# Design review: a minibinder for the sulfur carrier protein FdhD

The target is FdhD from Verrucomicrobiota, possibly a single domain of it: MHSHSPNQEILDSIRHCEVVAYSGEKHSIQPRDPVAIEEPLEIRVQGKALVVTMRTPGHDTELAAGYLWSEGIIQSPHDILEVAHCQRGSGLDNNILNVFLRQDIDLEDHQFHRFSYAASGCGLCGKSTIESIHTKFPAVQSEVRLSVRVMNGLLDTVKKCQPLFEKTGGLHAAALFTIKGELVEILEDVGRHNAVDKVIGSRVRKGHSKLEDHLLFVTSRASFEIVQKALSAQIPAIACASAPSSLAVEFAKANQQTLIGFMRSGRFNVYSRHDRLVTG

The starting design is a 64-residue minibinder: MTREEVQAEARELRDELKAAGKPEYADLINLLGLIEQYFEENDDDDEPFLSTAAGVLERIRRRQ

In silico complex, binder last:
Amino acid sequence: MHSHSPNQEILDSIRHCEVVAYSGEKHSIQPRDPVAIEEPLEIRVQGKALVVTMRTPGHDTELAAGYLWSEGIIQSPHDILEVAHCQRGSGLDNNILNVFLRQDIDLEDHQFHRFSYAASGCGLCGKSTIESIHTKFPAVQSEVRLSVRVMNGLLDTVKKCQPLFEKTGGLHAAALFTIKGELVEILEDVGRHNAVDKVIGSRVRKGHSKLEDHLLFVTSRASFEIVQKALSAQIPAIACASAPSSLAVEFAKANQQTLIGFMRSGRFNVYSRHDRLVTG
Amino acid sequence: MTREEVQAEARELRDELKAAGKPEYADLINLLGLIEQYFEENDDDDEPFLSTAAGVLERIRRRQ
């Protein structure tokens, strides 16, 4: 009997390769340098291909759940009936994930919304596109307060808990904290959006539909899509280690989310809803 | 399992669970219905879906 699931025993998040390491004008051969795995995952719903994403294996069930949640395709943890990889062979067969949703979920409406999101870096214009984005998920209603002292300690906690990034340097992380600064979940992926989906999906798979007393930390920039994924779970606060984008700031303001950027040990910038922050 | 064997097993299991009449089987009945519907709507062999469906059916049978 496999220790957890056949998919976990087949999937490996790190591969080793031979590299030539340069230090100044000297070099040496490193025969087993660890490198993060990047492979396609095809997510199917009701047997039909929905999306392909380049991800790091190991948490495909969570990734799919978070993707479906943040796209608005599912609205309850109970909407998922079954999730299973193809059970034939290894390697490439582990790159197809079938999700079975309750029959009453209408997938055709959600394909229209993909056009509204797919343009990361593409200039979405037109009032109807903006209205669709603003009306897909309600603005955050949570009025939790965030201790400045707690916020100043979050990055140090994240740095201690990224085992794959420490080994490879090639992974993004998403970390979910309570507003009291307790780490709930941290998950890694080569794709920054996938890391967020894994964290949200982990909570959805555990029966949670709203994260109204939590903060999402990302090690990447806070793109518009990341802030929107946080909104789908009603997360009132998002922090990132680098700059948020201009659209991410505008979106967070419109939806009453506290957006924090350039987070360092002991310092950070607040771009929206700074009134959630309290000293002491 | 062939496509035809998977379809037949899904129908048989669904009928058995419906006949048992237990409310806790509702999600399984729904799932089996989705498998049947897939094969009704799709004529092509889809080895990844067939393999997935066969595995799901085997797991359900073991619990019954």
């Amino acid at each position: 009997m496999h220790s957890h699931s056949p998919n976990q025993e087949i999937l490996d998040s790190i591969r080793h390769c031979e590299v030539v390491a340069y230090s100044g004008e000297k070099h040496s051969i490193q025969p087993r340098d660890p490198v993060a795995i990047e492979e396609p995952l095809e997510i199917r719903v009701q047997g039909k291909a929905l999306v392909v994403t380049m991800r790091t294996p190991g948490h495909d069930t969570e990734l799919a759940a978070g993707y479906l949640w943040s796209e608005g395709i599912i609205q309850s943890p109970h909407d998922i009936l079954e999730v299973a990889h193809c059970q034939r062979g290894s390697g490439l067969d582990n790159n197809i994930l079938n999700v079975f949703l309750r029959q009453d979920i209408d997938l055709e409406d959600h394909q229209f919304h993909r056009f509204s999101y797919a343009a990361s870096g593409c200039g979405l214009c037109g009032k109807s596109t903006i209205e669709s984005i603003h009306t897909k998920f309600p603005a955050v209603q949570s009025e939790v307060r965030l201790s400045v002292r707690v916020m100043n300690g979050l990055l140090d906690t994240v740095k201690k808990c990224q085992p794959l990034f420490e080994k490879t340097g090639g992974l993004h992380a998403a970390a979910l904290f309570t507003i009291k600064g307790e780490l709930v979940e941290i998950l890694e992926d080569v794709g920054r959006h996938n890391a967020v989906d894994k964290v949200i999906g982990s909570r959805v798979r555990k029966g949670h539909s709203k994260l109204e007393d939590h903060l999402l930390f990302v090690t990447s920039r806070a793109s518009f899509e990341i802030v929107q994924k946080a909104l789908s779970a009603q997360i009132p606060a998002i922090a990132c280690a680098s700059a948020p984008s201009s659209l991410a700031v505008e979106f967070a303001k419109a939806n009453q989310q506290t957006l924090i950027g350039f987070m360092r040990s002991g310092r950070f910038n607040v771009y929206s809803r700074h009134d959630r922050l309290v000293t002491g | 399992m062939t496509r035809e064997e998977v379809q037949a097993e899904a129908r048989e299991l669904r009928d058995e669970l419906k006949a048992a009449g237990k409310p806790e089987y509702a999600d399984l009945i729904n799932l089996l219905g989705l498998i049947e519907q897939y094969f009704e709507e799709n004529d092509d062999d889809d080895e990844p879906f067939l393999s997935t469906a066969a595995g799901v059916l085997e797991r359900i049978r073991r619990r019954q």

## The site

The binder lays helices 2 and 3 across target strands and their adjoining loops. Binder residues L31, L34, F49 and T52 gather around the target's F100. Helix 2 also reaches the target's L81, R102 and Q103, while helix 3 meets its E82, C86, Q87, I96 and N98. From the loop between these helices, binder D46 pairs with target R44.

Nothing here is measured experimentally; all structures and binding effects are computational predictions. At each step a script makes one or more changes to the incumbent, the best binder so far, and the variant is compared with it.

## Side chains around the target's F100

Step 1 makes F49Q+T52Q in helix 3. In the starting design, F49 lies against target G47 and F100, while T52 touches target F100 and N98 and hydrogen-bonds to the latter. Predicted affinity is much lower, and the starting design stays. The variant cannot be placed reliably on the target, so its contacts are unknown. Flexible, polar glutamines probably cover the F100 ring poorly, though this step cannot divide the blame between them.

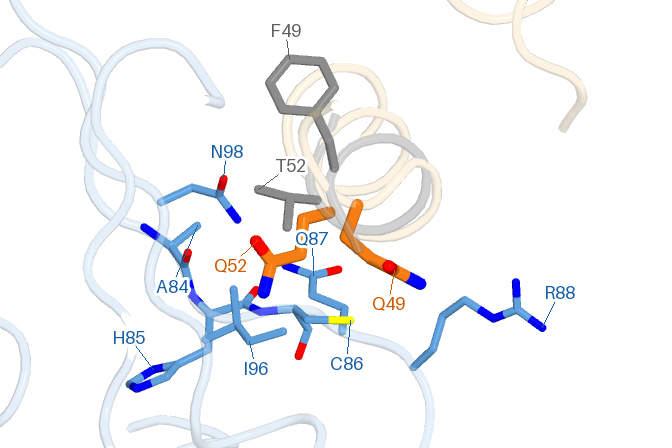
F49Q+T52Q laid onto the earlier design's pose, with old side chains in gray, new ones in orange and target residues, including C86, I96 and N98, in blue. Only one of the repeated predictions is pictured each time, with dashes for its possible hydrogen bonds; the discussion ignores those that don't recur across predictions.

Step 2 tries F49Y alone, adding a hydroxyl to the ring that rests on target G47 and F100. The result is a large predicted loss. No dependable binding geometry emerges. A glycine lets a ring approach the target backbone closely, so there may be neither room nor a hydrogen-bond partner for the extra oxygen.

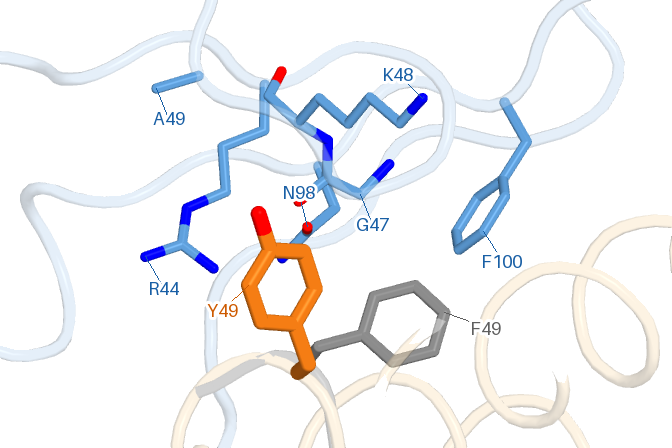
F49Y overlaid on the earlier design's pose, near target R44, G47, N98 and F100.

Step 3, F49D, exchanges the same ring, with its contacts to target G47 and F100, for a short carboxylate. This variant comes out far behind in the prediction, again without a trustworthy placement. Every replacement tried for F49 adds polarity, which suggests that this spot suits a wholly nonpolar side chain of about phenylalanine's shape.

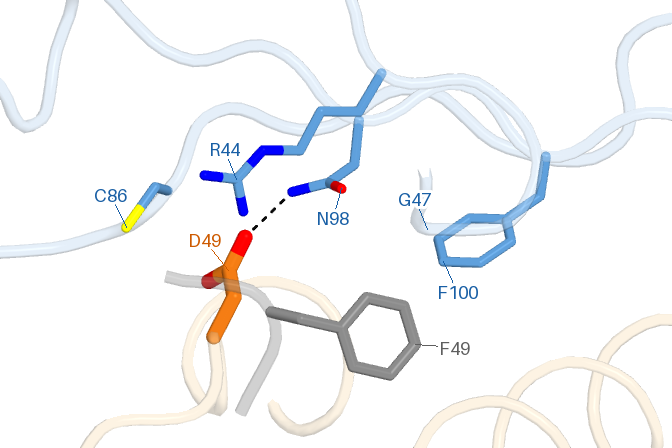
F49D with target R44, G47, C86, N98 and F100.

Step 4 moves to helix 2 with L31F, where the leucine touches target E82 and F100. The modelled interface deteriorates, and the leucine is retained. Where the variant would sit is uncertain. Both side chains are hydrophobic, so the likely difficulty is fitting a broad, rigid ring into the space of a branched chain.

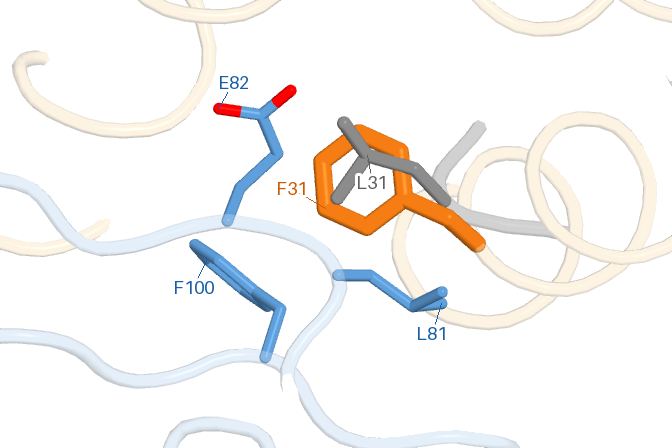
L31F beside target L81, E82 and F100.

## Helix 2 and the neighboring helices

Step 5 combines R14Y+E24A, in helices 1 and 2. Neither original residue keeps a steady contact with the target. The pair is predicted to be very harmful and leaves no well-defined complex. Interface contacts do not explain this; an effect on the binder's own fold is possible, from either change or both.

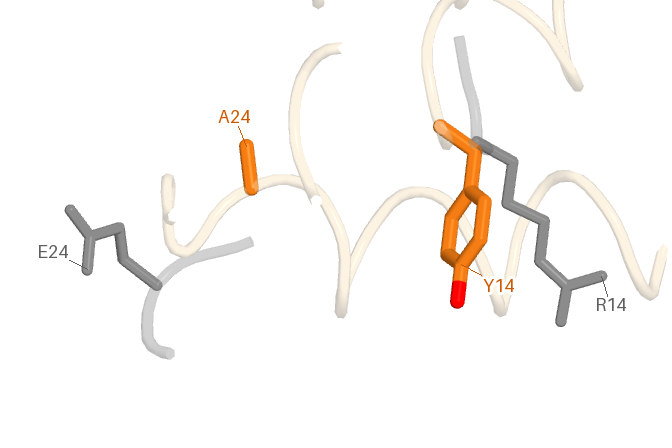
R14Y+E24A laid onto the earlier design's pose, with no target residue near enough to draw.

Step 6 is N30E, at a helix 2 asparagine that touches only target L81. Predicted affinity is higher, and the variant becomes the incumbent. E30 keeps the L81 contact, extends along target R102 and Q103, and hydrogen-bonds to the Q103 backbone. The longer side chain probably reaches this loop more easily, and its negative charge should suit the neighboring arginine.

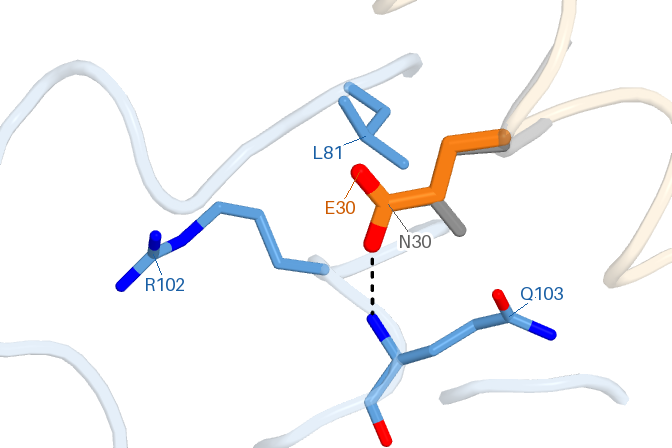
N30E with target L81, R102 and Q103.

Step 7 introduces P48W early in helix 3, where the incumbent's proline nestles against target C86, R88 and I96. A large predicted loss follows, so the proline stays. The variant has no reliable bound arrangement. Tryptophan may simply be too bulky here, and the change also removes a backbone constraint that could help shape the start of the helix.

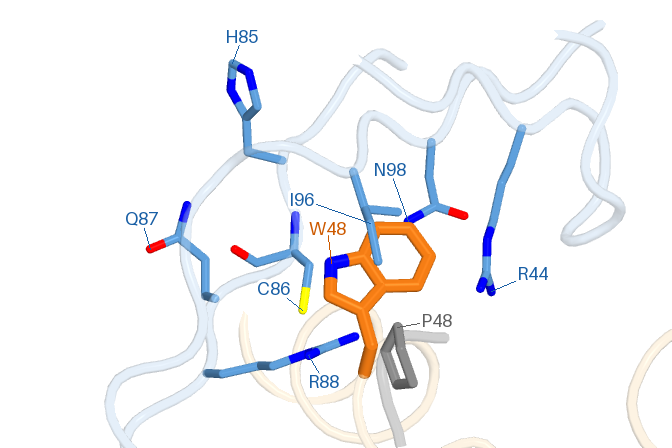
P48W superimposed on the earlier design's pose, among target residues including C86, R88 and I96.

Step 8, L31R, returns to the leucine that meets target E82 and F100. The design falls far behind the incumbent in the prediction. Although an arginine could in principle pair with E82, no credible complex is obtained. Together with L31F, this suggests a confined space that takes leucine more readily than a larger side chain, whether aromatic or charged.

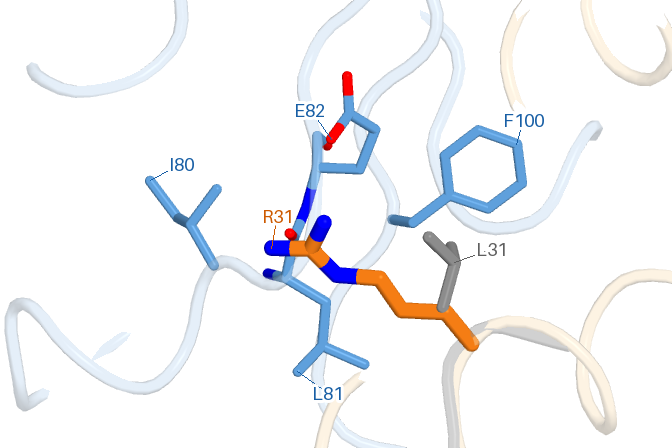
L31R laid onto the earlier design's pose, next to target I80, L81, E82 and F100.

Step 9 makes Y25D at a helix 2 tyrosine with no persistent target contact. Predicted affinity is far lower. The variant's position on the target is unresolved, and the contacts offer no explanation. The tyrosine might support the binder's fold, and aspartate is generally a poor helix former.

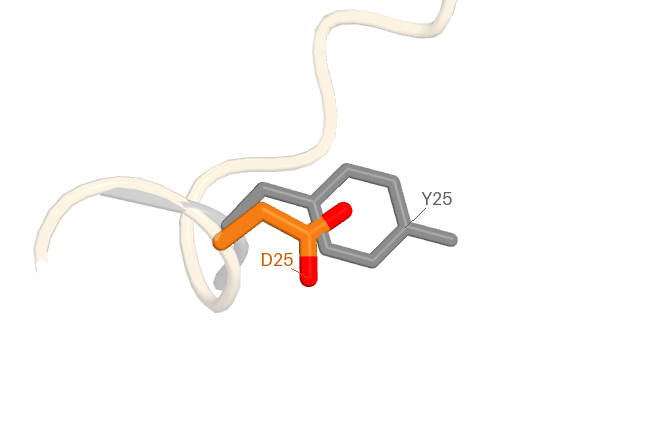
Y25D overlaid on the earlier design's pose, with no target residue within drawing distance.

Step 10 pairs E30W+L34I. In the incumbent, E30 touches target L81, R102 and Q103 and bonds to the Q103 backbone, while L34 lies against target Q46, F100 and Q103. The combination is predicted to be harmful and is dropped. W30 contacts target L81, R102 and D104 and hydrogen-bonds to the backbone of L101 and R102, and I34 keeps target Q46 and F100. Neither reaches target Q103, and binder Q37 loses its hydrogen bond to that residue too. Letting go of Q103 plausibly outweighs the new contacts, but neither change is tested alone.

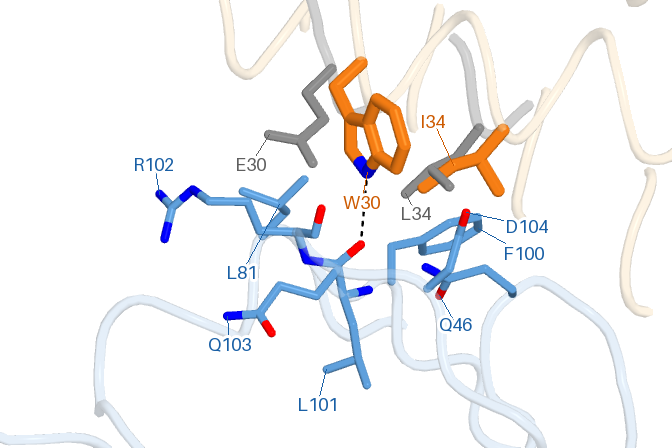
E30W+L34I with target Q46, L81 and the stretch from F100 to D104.

## The polar edges and the connecting loop

Step 11 is S51D in helix 3, where the serine hydrogen-bonds to the backbone of target Q87. The modelled interface improves, and D51 is carried forward alongside E30. The aspartate sits against target C86, Q87 and R88 and bonds to the backbone of both Q87 and R88. A carboxylate is well suited to accepting hydrogen bonds from consecutive backbone amides, which probably accounts for the gain, even though binder T52 loses contact with target F100 in this model.

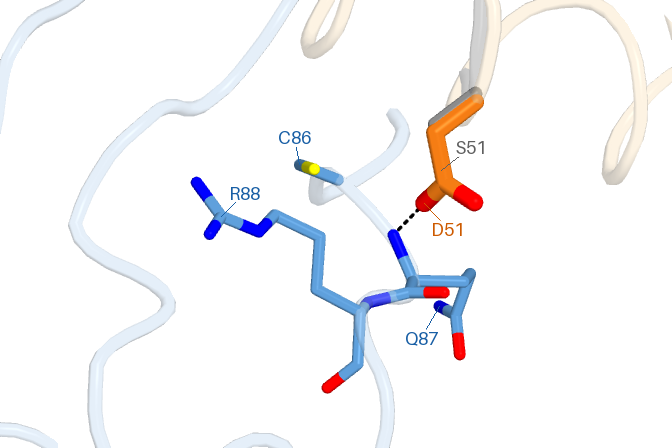
S51D beside target C86, Q87 and R88.

Step 12 makes E30K+D46E. By now E30 forms a salt bridge with target R102, besides touching L81 and R102 and bonding to the Q103 backbone; D46 forms a salt bridge with target R44. The variant comes out behind in the prediction. E46 preserves the R44 pairing, but K30 retains only the L81 contact. Binder L34 also loses target Q103, while T52 regains target F100. Placing a positive charge beside R102 is the likelier cause, although a cost from D46E cannot be excluded.

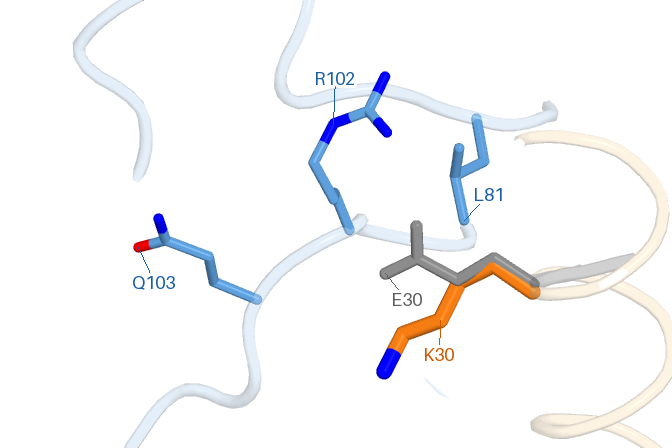
The E30K change with target L81, R102 and Q103.

Step 13 combines E36I+D43P, in helix 2 and the loop after it. Neither original side chain consistently touches the target. The result is a predicted gain, and both changes join the incumbent. I36 and P43 make no steady target contact either, so the contacts leave the gain unexplained. Proline might stiffen the loop, or removing acidic residues might ease repulsion within a very acidic stretch of the binder. The credit belongs to the pair.

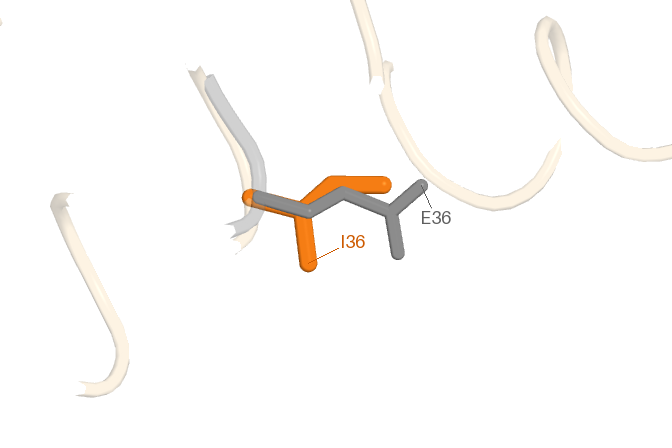
The E36I change, with no target residue close enough to be shown.

## The central patch and the ends of the binder

Step 14, L34R, replaces the leucine that rests against target Q46, F100 and Q103. Predicted affinity is lower, and the incumbent stands. R34 trades those contacts for a salt bridge with target D104 and hydrogen bonds to the backbone of target L101 and R102. Meanwhile binder E30 loses its bond to target Q103, and binder T52 parts from target N98. The new polar contacts apparently fail to repay the lost packing; as with I34, leucine's full set of contacts is not reproduced.

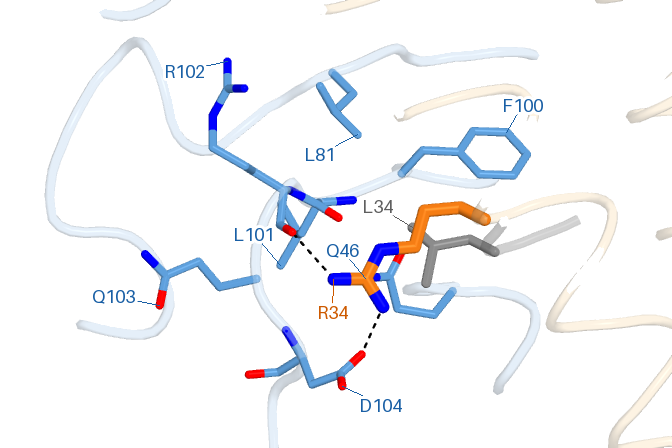
L34R among target Q46, L81 and residues F100 to D104.

Step 15 makes E4D+Q64L at opposite ends of the binder, where neither residue has a lasting target contact. The pair is predicted to be harmless, with about the same outcome as the incumbent, and is not adopted. The new residues likewise stay off the interface. Binder E30 picks up a packing contact with target R102, to no evident effect.

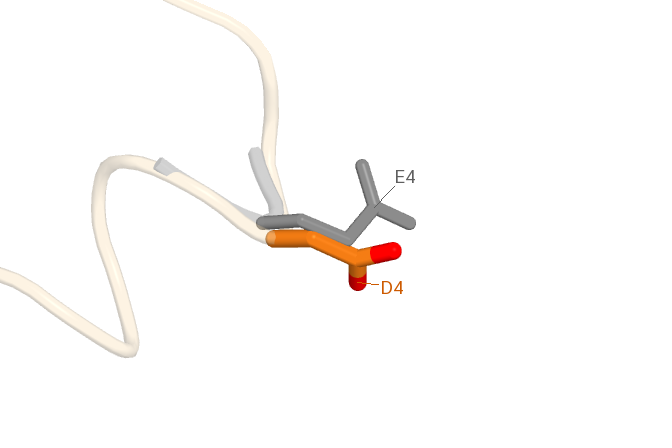
The E4D change, with no target residue near enough to appear.

Step 16 is R59V, late in helix 3, where the arginine forms a salt bridge with target E82. The modelled interface deteriorates sharply, and R59 is kept. The binder adopts a different placement, with V59 against target P40 and L92. Valine cannot supply the charge pair, and the shift suggests that this salt bridge helps set the binder's position.

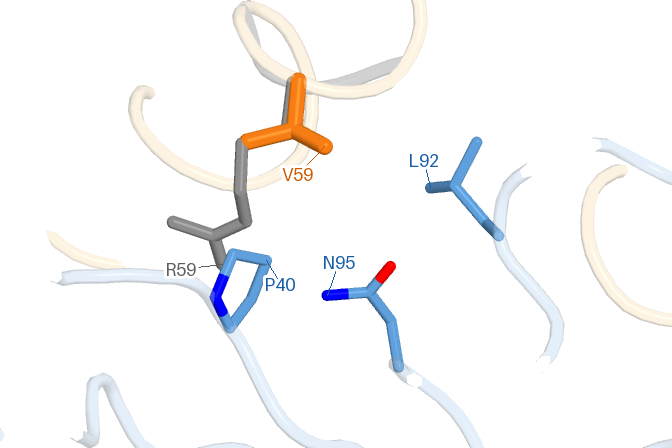
R59V, with the old binder laid onto the new pose, near target P40, L92 and N95.

## The interface as a whole

The best design carries N30E+E36I+D43P+S51D and comes out far ahead of the start in the prediction, with a confidently modelled interface.

Its sequence is: MTREEVQAEARELRDELKAAGKPEYADLIELLGLIIQYFEENPDDDEPFLDTAAGVLERIRRRQ

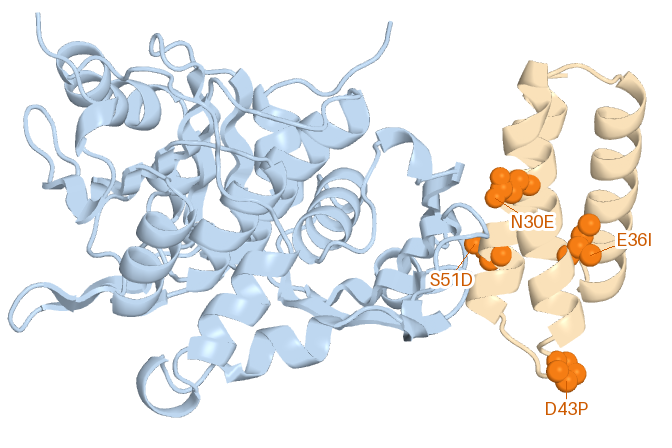
The whole final complex, with the target in pale blue, the binder in pale orange and the side chains of N30E+E36I+D43P+S51D as orange spheres.

The predictions favor a closely fitted, largely nonpolar cover over the target's F100, supplied in the final binder by L31, L34, I35, F49 and T52, the last also hydrogen-bonding to target N98. Among the residues tried, they prefer phenylalanine at binder position 49, leucine at 31 and 34, and a compact proline at 48 against target C86 and I96.

Around that center, they favor complementary charges and hydrogen bonds to loop backbone. Binder D27 and E30 pair with target R102, D46 with target R44, and R59 with target E82. Carboxylates suit binder positions 30 and 51, where E30 engages the backbone of target Q103 and D51 that of target Q87 and R88.

The predictions argue against added bulk or polarity in the nonpolar patch, giving up contact with target Q103, removing the binder's R59 and, less certainly, a positive charge at binder position 30. Residues off the interface need care as well: the predictions favor keeping the binder's Y25, leaving R14 and E24 together in place, and carrying I36 with P43.